# Variants of a minibinder against a bacterial DUF2237 domain-containing protein

Target, a bacterial DUF2237 domain-containing protein: MADRNVLGGPLDPCGTEPLTGFYRDGCCSTGPQDLGRHTICGVVTAEFLAHQRSIGNDLSTPMPAYRFPGLVPGDRWCVTALNWLRAHEDGHACPVVLASTHEATLESVPLEVLRQYAVDVPDDLTDL

Starting minibinder: QLFSEMSKKEQKEFLKKKMQFQLEYYYKKAGLSDKEIDEKIDKLAEKEVKNIKPEEAERYIFLFK

Backbone model:
Amino acid sequence: MADRNVLGGPLDPCGTEPLTGFYRDGCCSTGPQDLGRHTICGVVTAEFLAHQRSIGNDLSTPMPAYRFPGLVPGDRWCVTALNWLRAHEDGHACPVVLASTHEATLESVPLEVLRQYAVDVPDDLTDL
Amino acid sequence: QLFSEMSKKEQKEFLKKKMQFQLEYYYKKAGLSDKEIDEKIDKLAEKEVKNIKPEEAERYIFLFK
């Protein structure tokens, strides 16, 4: 059964370089064990990464024992919903890929907020 | 050190630190005292450690990351 994105369509992959997702399958899927809710496919920026480090979520430093290379600006990552929301509230949120952002995000972050940062468009707009 | 190589006590302490960084902000916005936050995080970390399956253990390094 395919997961759904925040637009009501099938959940697209987020990225594999670096390999992301709570399940490390490149998708921002989630489940009962994903307390962090790794559901937002973010395109990280230097500003977002610095903010995340400042609140205790260092996404930049490599962790070789866990095959985590550290993120650089432009990388796609399944960001935890509340950490992304905090970045938005602080004025440092990164862009998001709505088609790759799991519908469960809407439990914590309204679609209207996510839309402000969307880098992708609905299918009807891509026909233009 | 891999998360699966930690003792249960070490795993609990690791999770408490991560939960503190992630949840303290939210709990303070909700009006909880420092003591209430400590108690909630201790109970949550204990619950998670008891539920860890060996094949899933390494995911907990990235629980809030």

All structures and binding outcomes were predicted by computer, and none was measured.

## Round 1: Glu58Asn

Glu58, in helix 3 of the binder, rested against target Tyr66. With asparagine in its place, the design ranked better and became the baseline. Asn58 kept that contact, while binder Leu2 gained one with target Ala65, and binder Leu63 with target Phe22. A shorter, neutral side chain may have let the binder settle more closely against these loops.

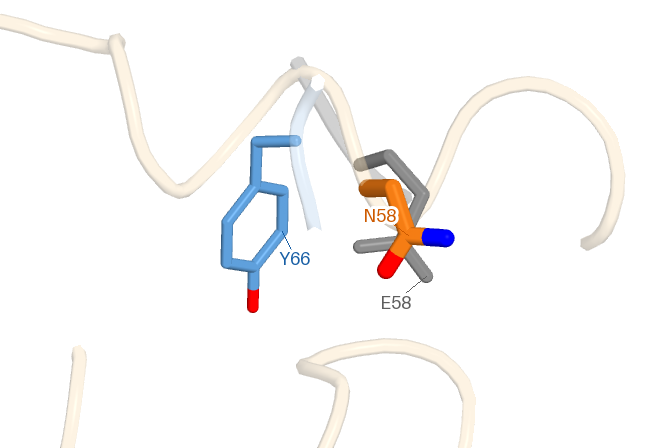
Glu58Asn beside target Tyr66, with the old side chain in gray, the new one in orange and the target in blue. Only one of the repeated predictions is pictured each time, with dashes for its possible hydrogen bonds; a bond that most other predictions lack is treated as absent in the text.

## Round 2: Leu63Asn

Leu63, in the binder's C-terminal loop, lay against target Phe22 and Leu35 and shared a backbone hydrogen bond with target Gly36. Asparagine sharply reduced predicted binding, and leucine was retained. The variant could not be placed reliably on the target, probably because a small polar amide was a poor partner for these hydrophobic residues.

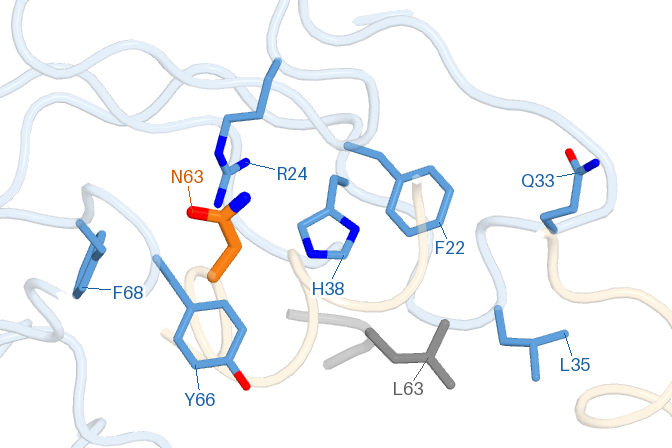
Leu63Asn laid onto the baseline pose, near target Phe22, Leu35 and His38.

## Round 3: Lys65Leu

The binder's last residue, Lys65, touched target Met63 and Phe68. It also hydrogen-bonded to the backbone of target Asp58 and, through its own backbone, to target His38. The leucine variant ranked far worse and was dropped. No dependable complex emerged. Leucine offers hydrocarbon surface but lacks lysine's reach and amino group, so the link to Asp58 may have been important.

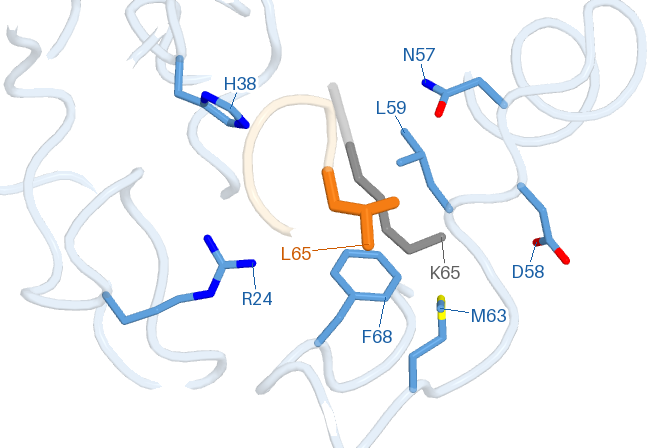
Lys65Leu among target His38, Asp58, Met63 and Phe68.

## Round 4: Tyr26Val

Tyr26, in binder helix 1, contacted target Leu82 and Arg86 and formed hydrogen bonds with target Asn83 and the Leu82 backbone. Valine left predicted binding essentially unchanged and was not adopted. Val26 only grazed Leu82, while binder Phe62 gained contact with target Met63. The tyrosine's interactions apparently contributed little overall.

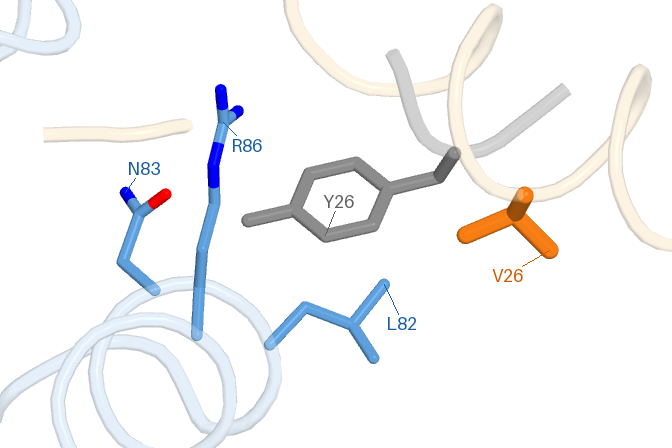
Tyr26Val facing target Leu82, Asn83 and Arg86.

## Round 5: Phe64Gln

Phe64, in the binder's C-terminal loop, covered target Leu35 and Gly36. Glutamine was expected to reduce affinity greatly, so the baseline stood. The bound arrangement became uncertain, suggesting that a flexible polar chain could not replace a flat ring on this target loop.

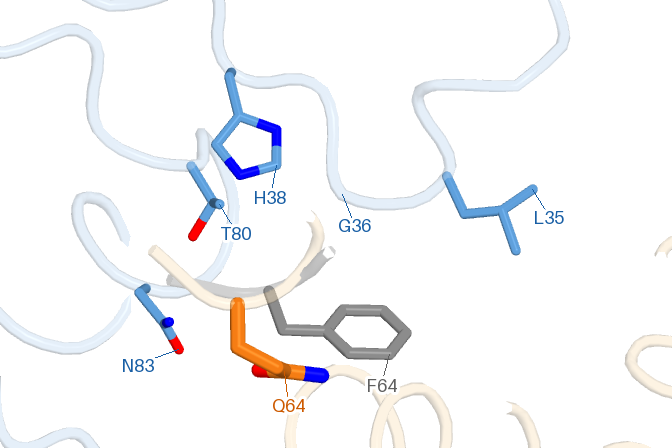
Phe64Gln near target Leu35, Gly36 and Asn83.

## Round 6: Asn58Ile

Binder Asn58 had remained against target Tyr66 since its introduction. With isoleucine there, the design ranked far worse, and asparagine stayed. There was no reliable structure to inspect. Since both glutamate and asparagine were accommodated, the position may need polarity or may lack room for a β-branched side chain.

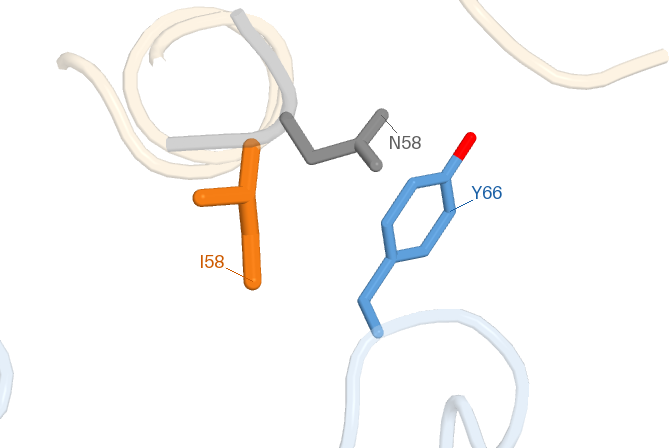
Asn58Ile next to target Tyr66.

## Round 7: Leu2Tyr

Leu2, in the binder's N-terminal loop, touched target Ala65 and Tyr66. Predicted binding was reduced with tyrosine, which was not kept. Tyr2 reached the same residues and binder Lys65 gained contact with target Leu59, but binder Leu63 lost target Phe22. The larger ring may have nudged the binder out of its best fit elsewhere.

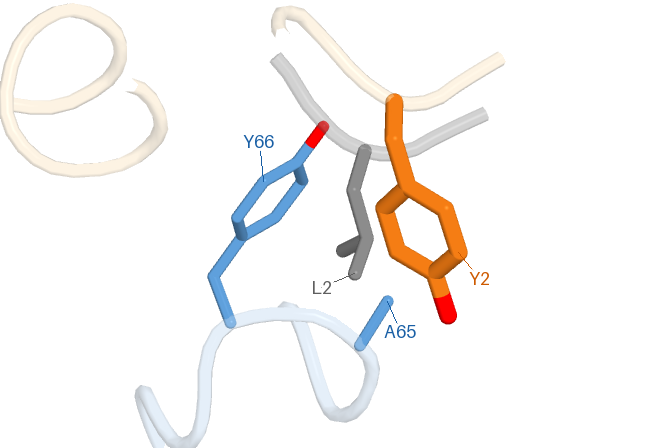
Leu2Tyr alongside target Ala65 and Tyr66.

## Round 8: Ile61Val

Ile61, in binder helix 3, also leaned on target Tyr66. Shortening it to valine improved predicted binding, and the mutation joined the baseline. Val61 had the same partner, so the contacts did not explain the gain. Losing a methylene group may have eased crowding beside the ring.

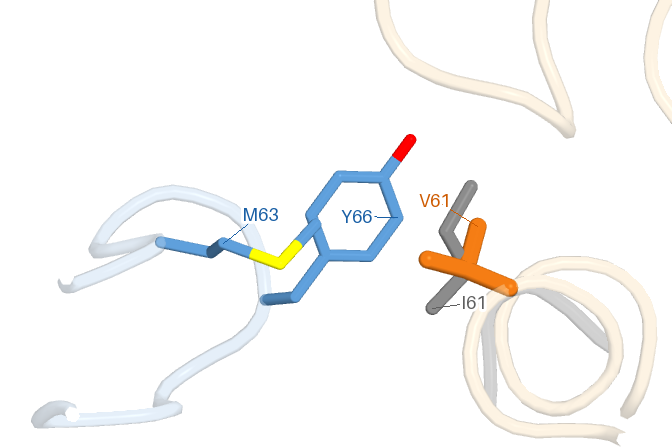
Ile61Val with target Met63 and Tyr66.

## Round 9: Phe64Trp

In this baseline, binder Phe64 lay over target Leu35 and Gly36, and its backbone hydrogen-bonded to target Asn83. The tryptophan variant ranked worse and was set aside. Trp64 kept Gly36 and Asn83 and added a backbone hydrogen bond to target Asn57, but lost Leu35. The bulkier ring probably fitted less well, at a cost the added bond did not repay.

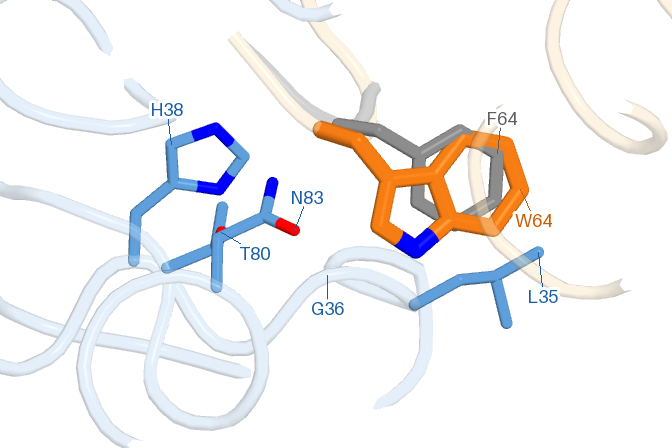
Phe64Trp near target Leu35, Gly36 and Asn83.

## Round 10: Tyr26Asn

Binder Tyr26 still engaged Leu82, Asn83 and Arg86 on a target helix. With asparagine, the design ranked about level with the baseline, which was retained. Asn26 made only marginal contact with Leu82. Together with the valine result, this suggested that the position was tolerant of smaller residues, whether polar or nonpolar.

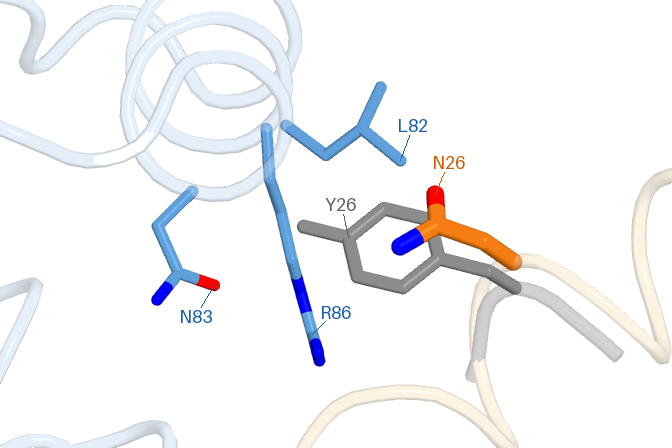
Tyr26Asn opposite target Leu82, Asn83 and Arg86.

## Round 11: Glu48Pro

Glu48, in binder helix 2, touched target Leu35. Proline greatly reduced predicted binding and was discarded. Pro48 still met Leu35, as binder Met19 now did, and binder Tyr60 gained packing and a hydrogen bond with target Gln33. However, hydrogen bonds from binder Gln22 to the target Gly56 backbone and from binder Tyr26 to target Asn83 disappeared. Proline lacks the amide hydrogen that helices rely on, so it may have distorted helix 2 and shifted its neighbors.

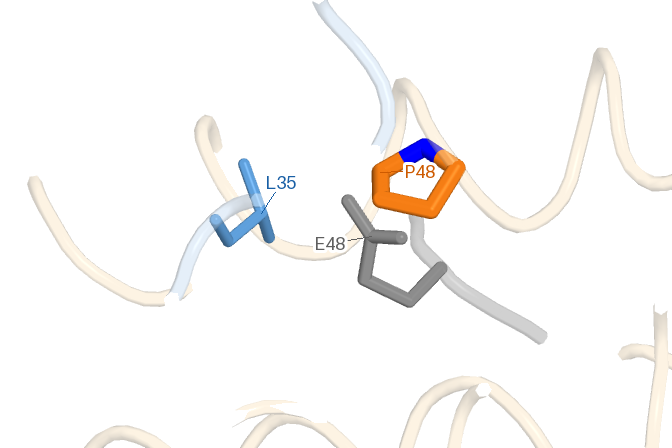
Glu48Pro beside target Leu35.

## Round 12: Glu48Thr

The same binder glutamate, lying against target Leu35, was next changed to threonine. This variant ranked better and became the baseline. Thr48 scarcely reached Leu35, and no new contact accounted for the result. Removing a negative charge from beside a hydrophobic side chain was one plausible benefit.

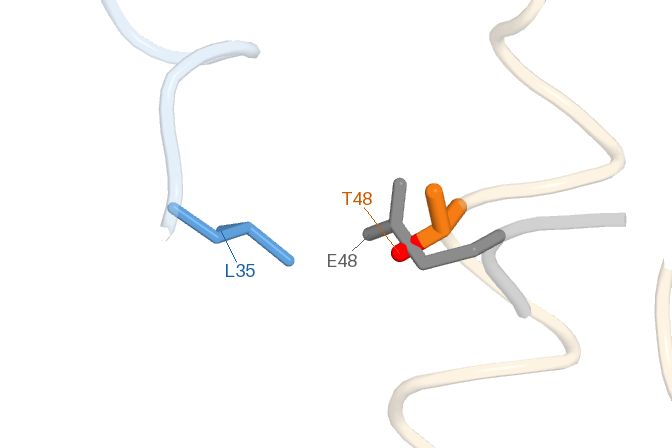
Glu48Thr beside target Leu35.

## Round 13: Phe64Thr

Binder Phe64 continued to cover target Leu35 and Gly36, with its backbone bonded to target Asn83. Threonine was expected to weaken affinity severely and was not carried forward. The prediction gave no trustworthy placement. Threonine was probably too small and polar to replace the ring's broad surface.

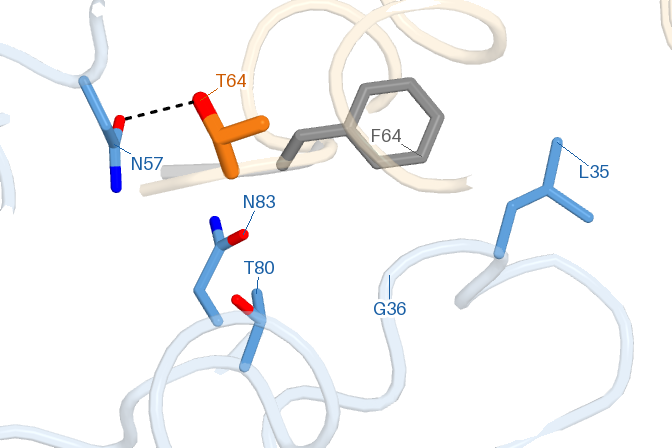
Phe64Thr among target Leu35, Gly36, Thr80 and Asn83.

## Round 14: Arg59Leu + Phe64Tyr

Arg59, in binder helix 3, rested on target Phe22 and Tyr23, while binder Phe64 contacted target Leu35, Gly36 and Asn83. Together, leucine at 59 and tyrosine at 64 improved predicted binding, and both entered the baseline.

Leu59 kept the aromatic partners and added target Arg24, and Tyr64 preserved the phenylalanine's contacts. Binder Gln22 lost its hydrogen bond to the target Gly56 backbone, and binder Tyr26 lost contact with target Arg86. Removing a positive charge near Arg24 may have helped, but neither mutation was tested alone, so the gain could not be assigned to either.

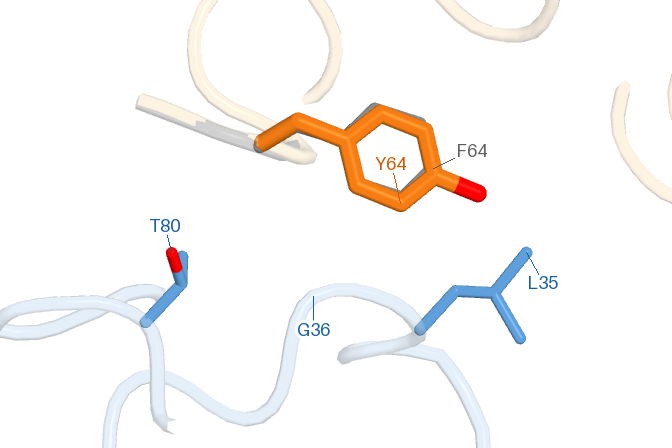
Phe64Tyr near target Leu35, Gly36 and Thr80.

## Round 15: Leu59Tyr

Binder Leu59 sat against target Phe22, Tyr23 and Arg24. Predicted binding was about the same with tyrosine, so leucine remained. Tyr59 touched the same residues, while binder Phe62 exchanged contact with target Met63 for target Trp77. This patch appeared to accept aliphatic and aromatic side chains alike.

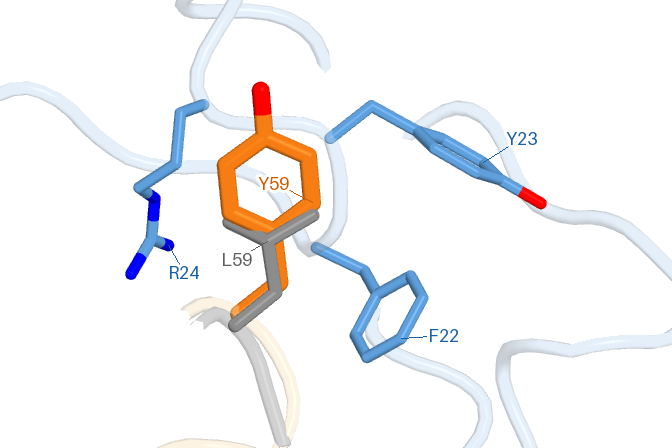
Leu59Tyr with target Phe22, Tyr23 and Arg24.

## Round 16: Tyr64Ser

Binder Tyr64 lay across target Leu35 and Gly36 and made the backbone hydrogen bond to target Asn83. The serine variant ranked far worse and was rejected. Its position on the target was unresolved, as with glutamine and threonine here. Serine kept a hydroxyl but no ring, again pointing to aromatic surface as the likely requirement.

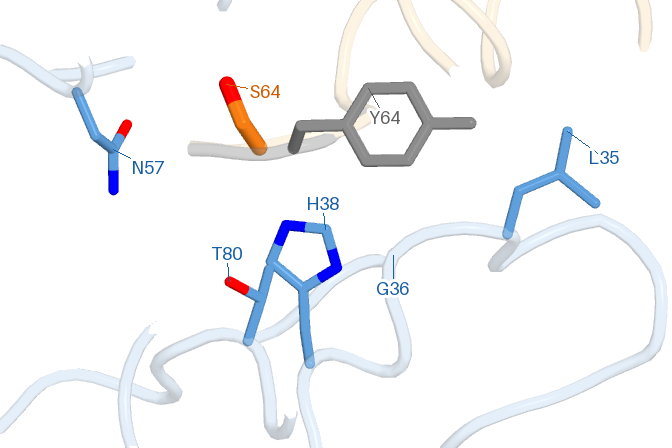
Tyr64Ser near target Leu35, Gly36 and His38.

## Round 17: Val61Leu

Binder Val61 abutted target Tyr66. Leucine caused a large drop in predicted binding, and valine was kept. Leu61 still touched Tyr66, but binder Leu2 lost target Ala65 and Tyr66, and binder Phe3 lost its backbone hydrogen bond to Tyr66. New contacts joined binder Tyr26 to target Leu85 and the Arg86 backbone, and binder Glu56 to target Gln33. Leucine branches farther from the backbone than valine or isoleucine, and that shape may have displaced the binder's N-terminal loop.

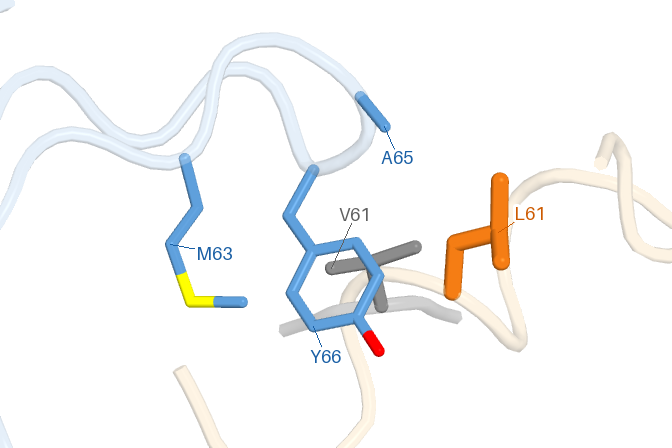
Val61Leu with target Met63, Ala65 and Tyr66.

## Round 18: Ser7Thr

Ser7, in the binder's N-terminal loop, had no consistent contact with the target. Threonine made no appreciable difference to predicted binding, and the baseline stood. Thr7 likewise found no stable partner, as might be expected for a conservative change away from the interface.

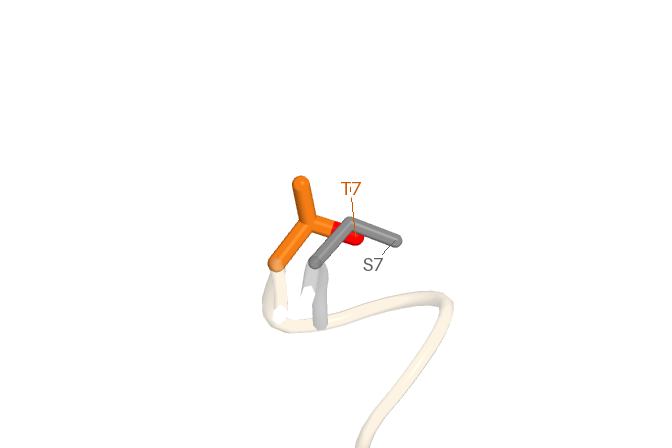
Ser7Thr, with no target residue close enough to be drawn.

## Round 19: Phe62Tyr

Phe62, in binder helix 3, nestled among target Arg24, Met63, Tyr66 and Phe68, and its backbone hydrogen-bonded to target His38. With tyrosine, the design ranked far worse, so phenylalanine was retained. No credible complex was predicted. The added hydroxyl probably either clashed in this pocket or was buried without a hydrogen-bond partner.

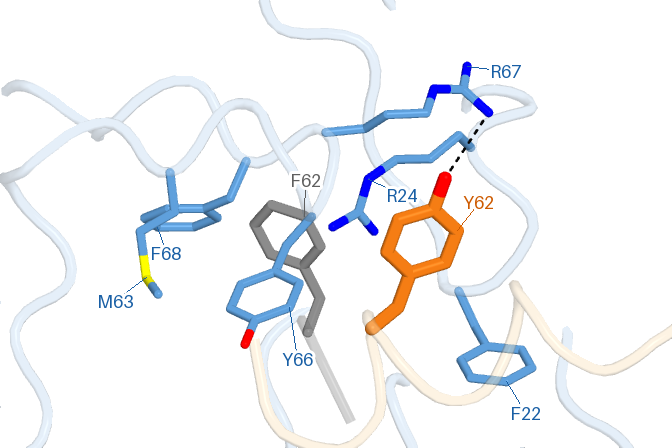
Phe62Tyr among target Arg24, Met63, Tyr66 and Phe68.

## Glu48Thr + Glu58Asn + Arg59Leu + Ile61Val + Phe64Tyr

The best design was the baseline established in round 14, which carried these five mutations and ranked far better than the starting minibinder.

Final sequence: QLFSEMSKKEQKEFLKKKMQFQLEYYYKKAGLSDKEIDEKIDKLAEKTVKNIKPEEANLYVFLYK

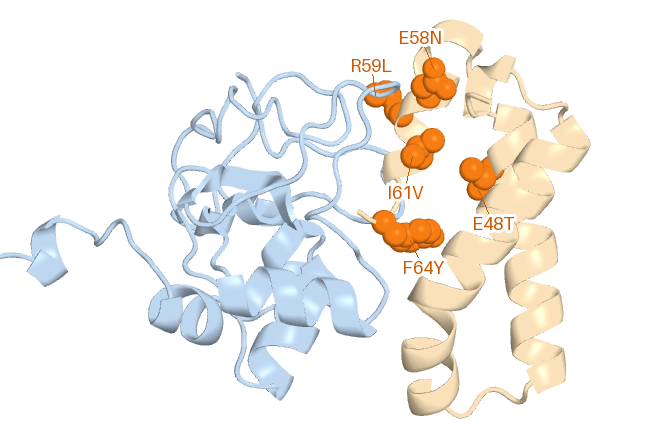
The whole final complex, with the target in pale blue, the binder in pale orange and side chains that differ from the start as orange spheres.

## What the predictions favored

The final interface was modelled with confidence and centered on binder residues 58 to 65, which lay mainly against target loops. The predictions favored phenylalanine at 62, in the pocket formed by target Arg24, Met63, Tyr66 and Phe68, and leucine at 63, against target Phe22 and Leu35. Position 64 suited a single aromatic ring over target Leu35 and Gly36, and position 65 a lysine reaching the backbone of target Asp58. The binder's backbone in this stretch also hydrogen-bonded to target Gly36, His38, Trp77 and Asn83.

Around target Tyr66, the preferred binder residues were asparagine at 58, compact valine at 61 and leucine at 2. Leucine and tyrosine served about equally at binder position 59, threonine was favored at 48, and positions 7 and 26 tolerated the changes tried.

In the binder, the predictions argued against a polar residue at 63, a small or flexible polar one at 64, an added hydroxyl at 62 and proline within helix 2. Hydrophobicity or bulk was no general remedy: isoleucine at 58 and leucine at 61 or 65 were strongly disfavored, and tyrosine at 2 and tryptophan at 64 also ranked worse.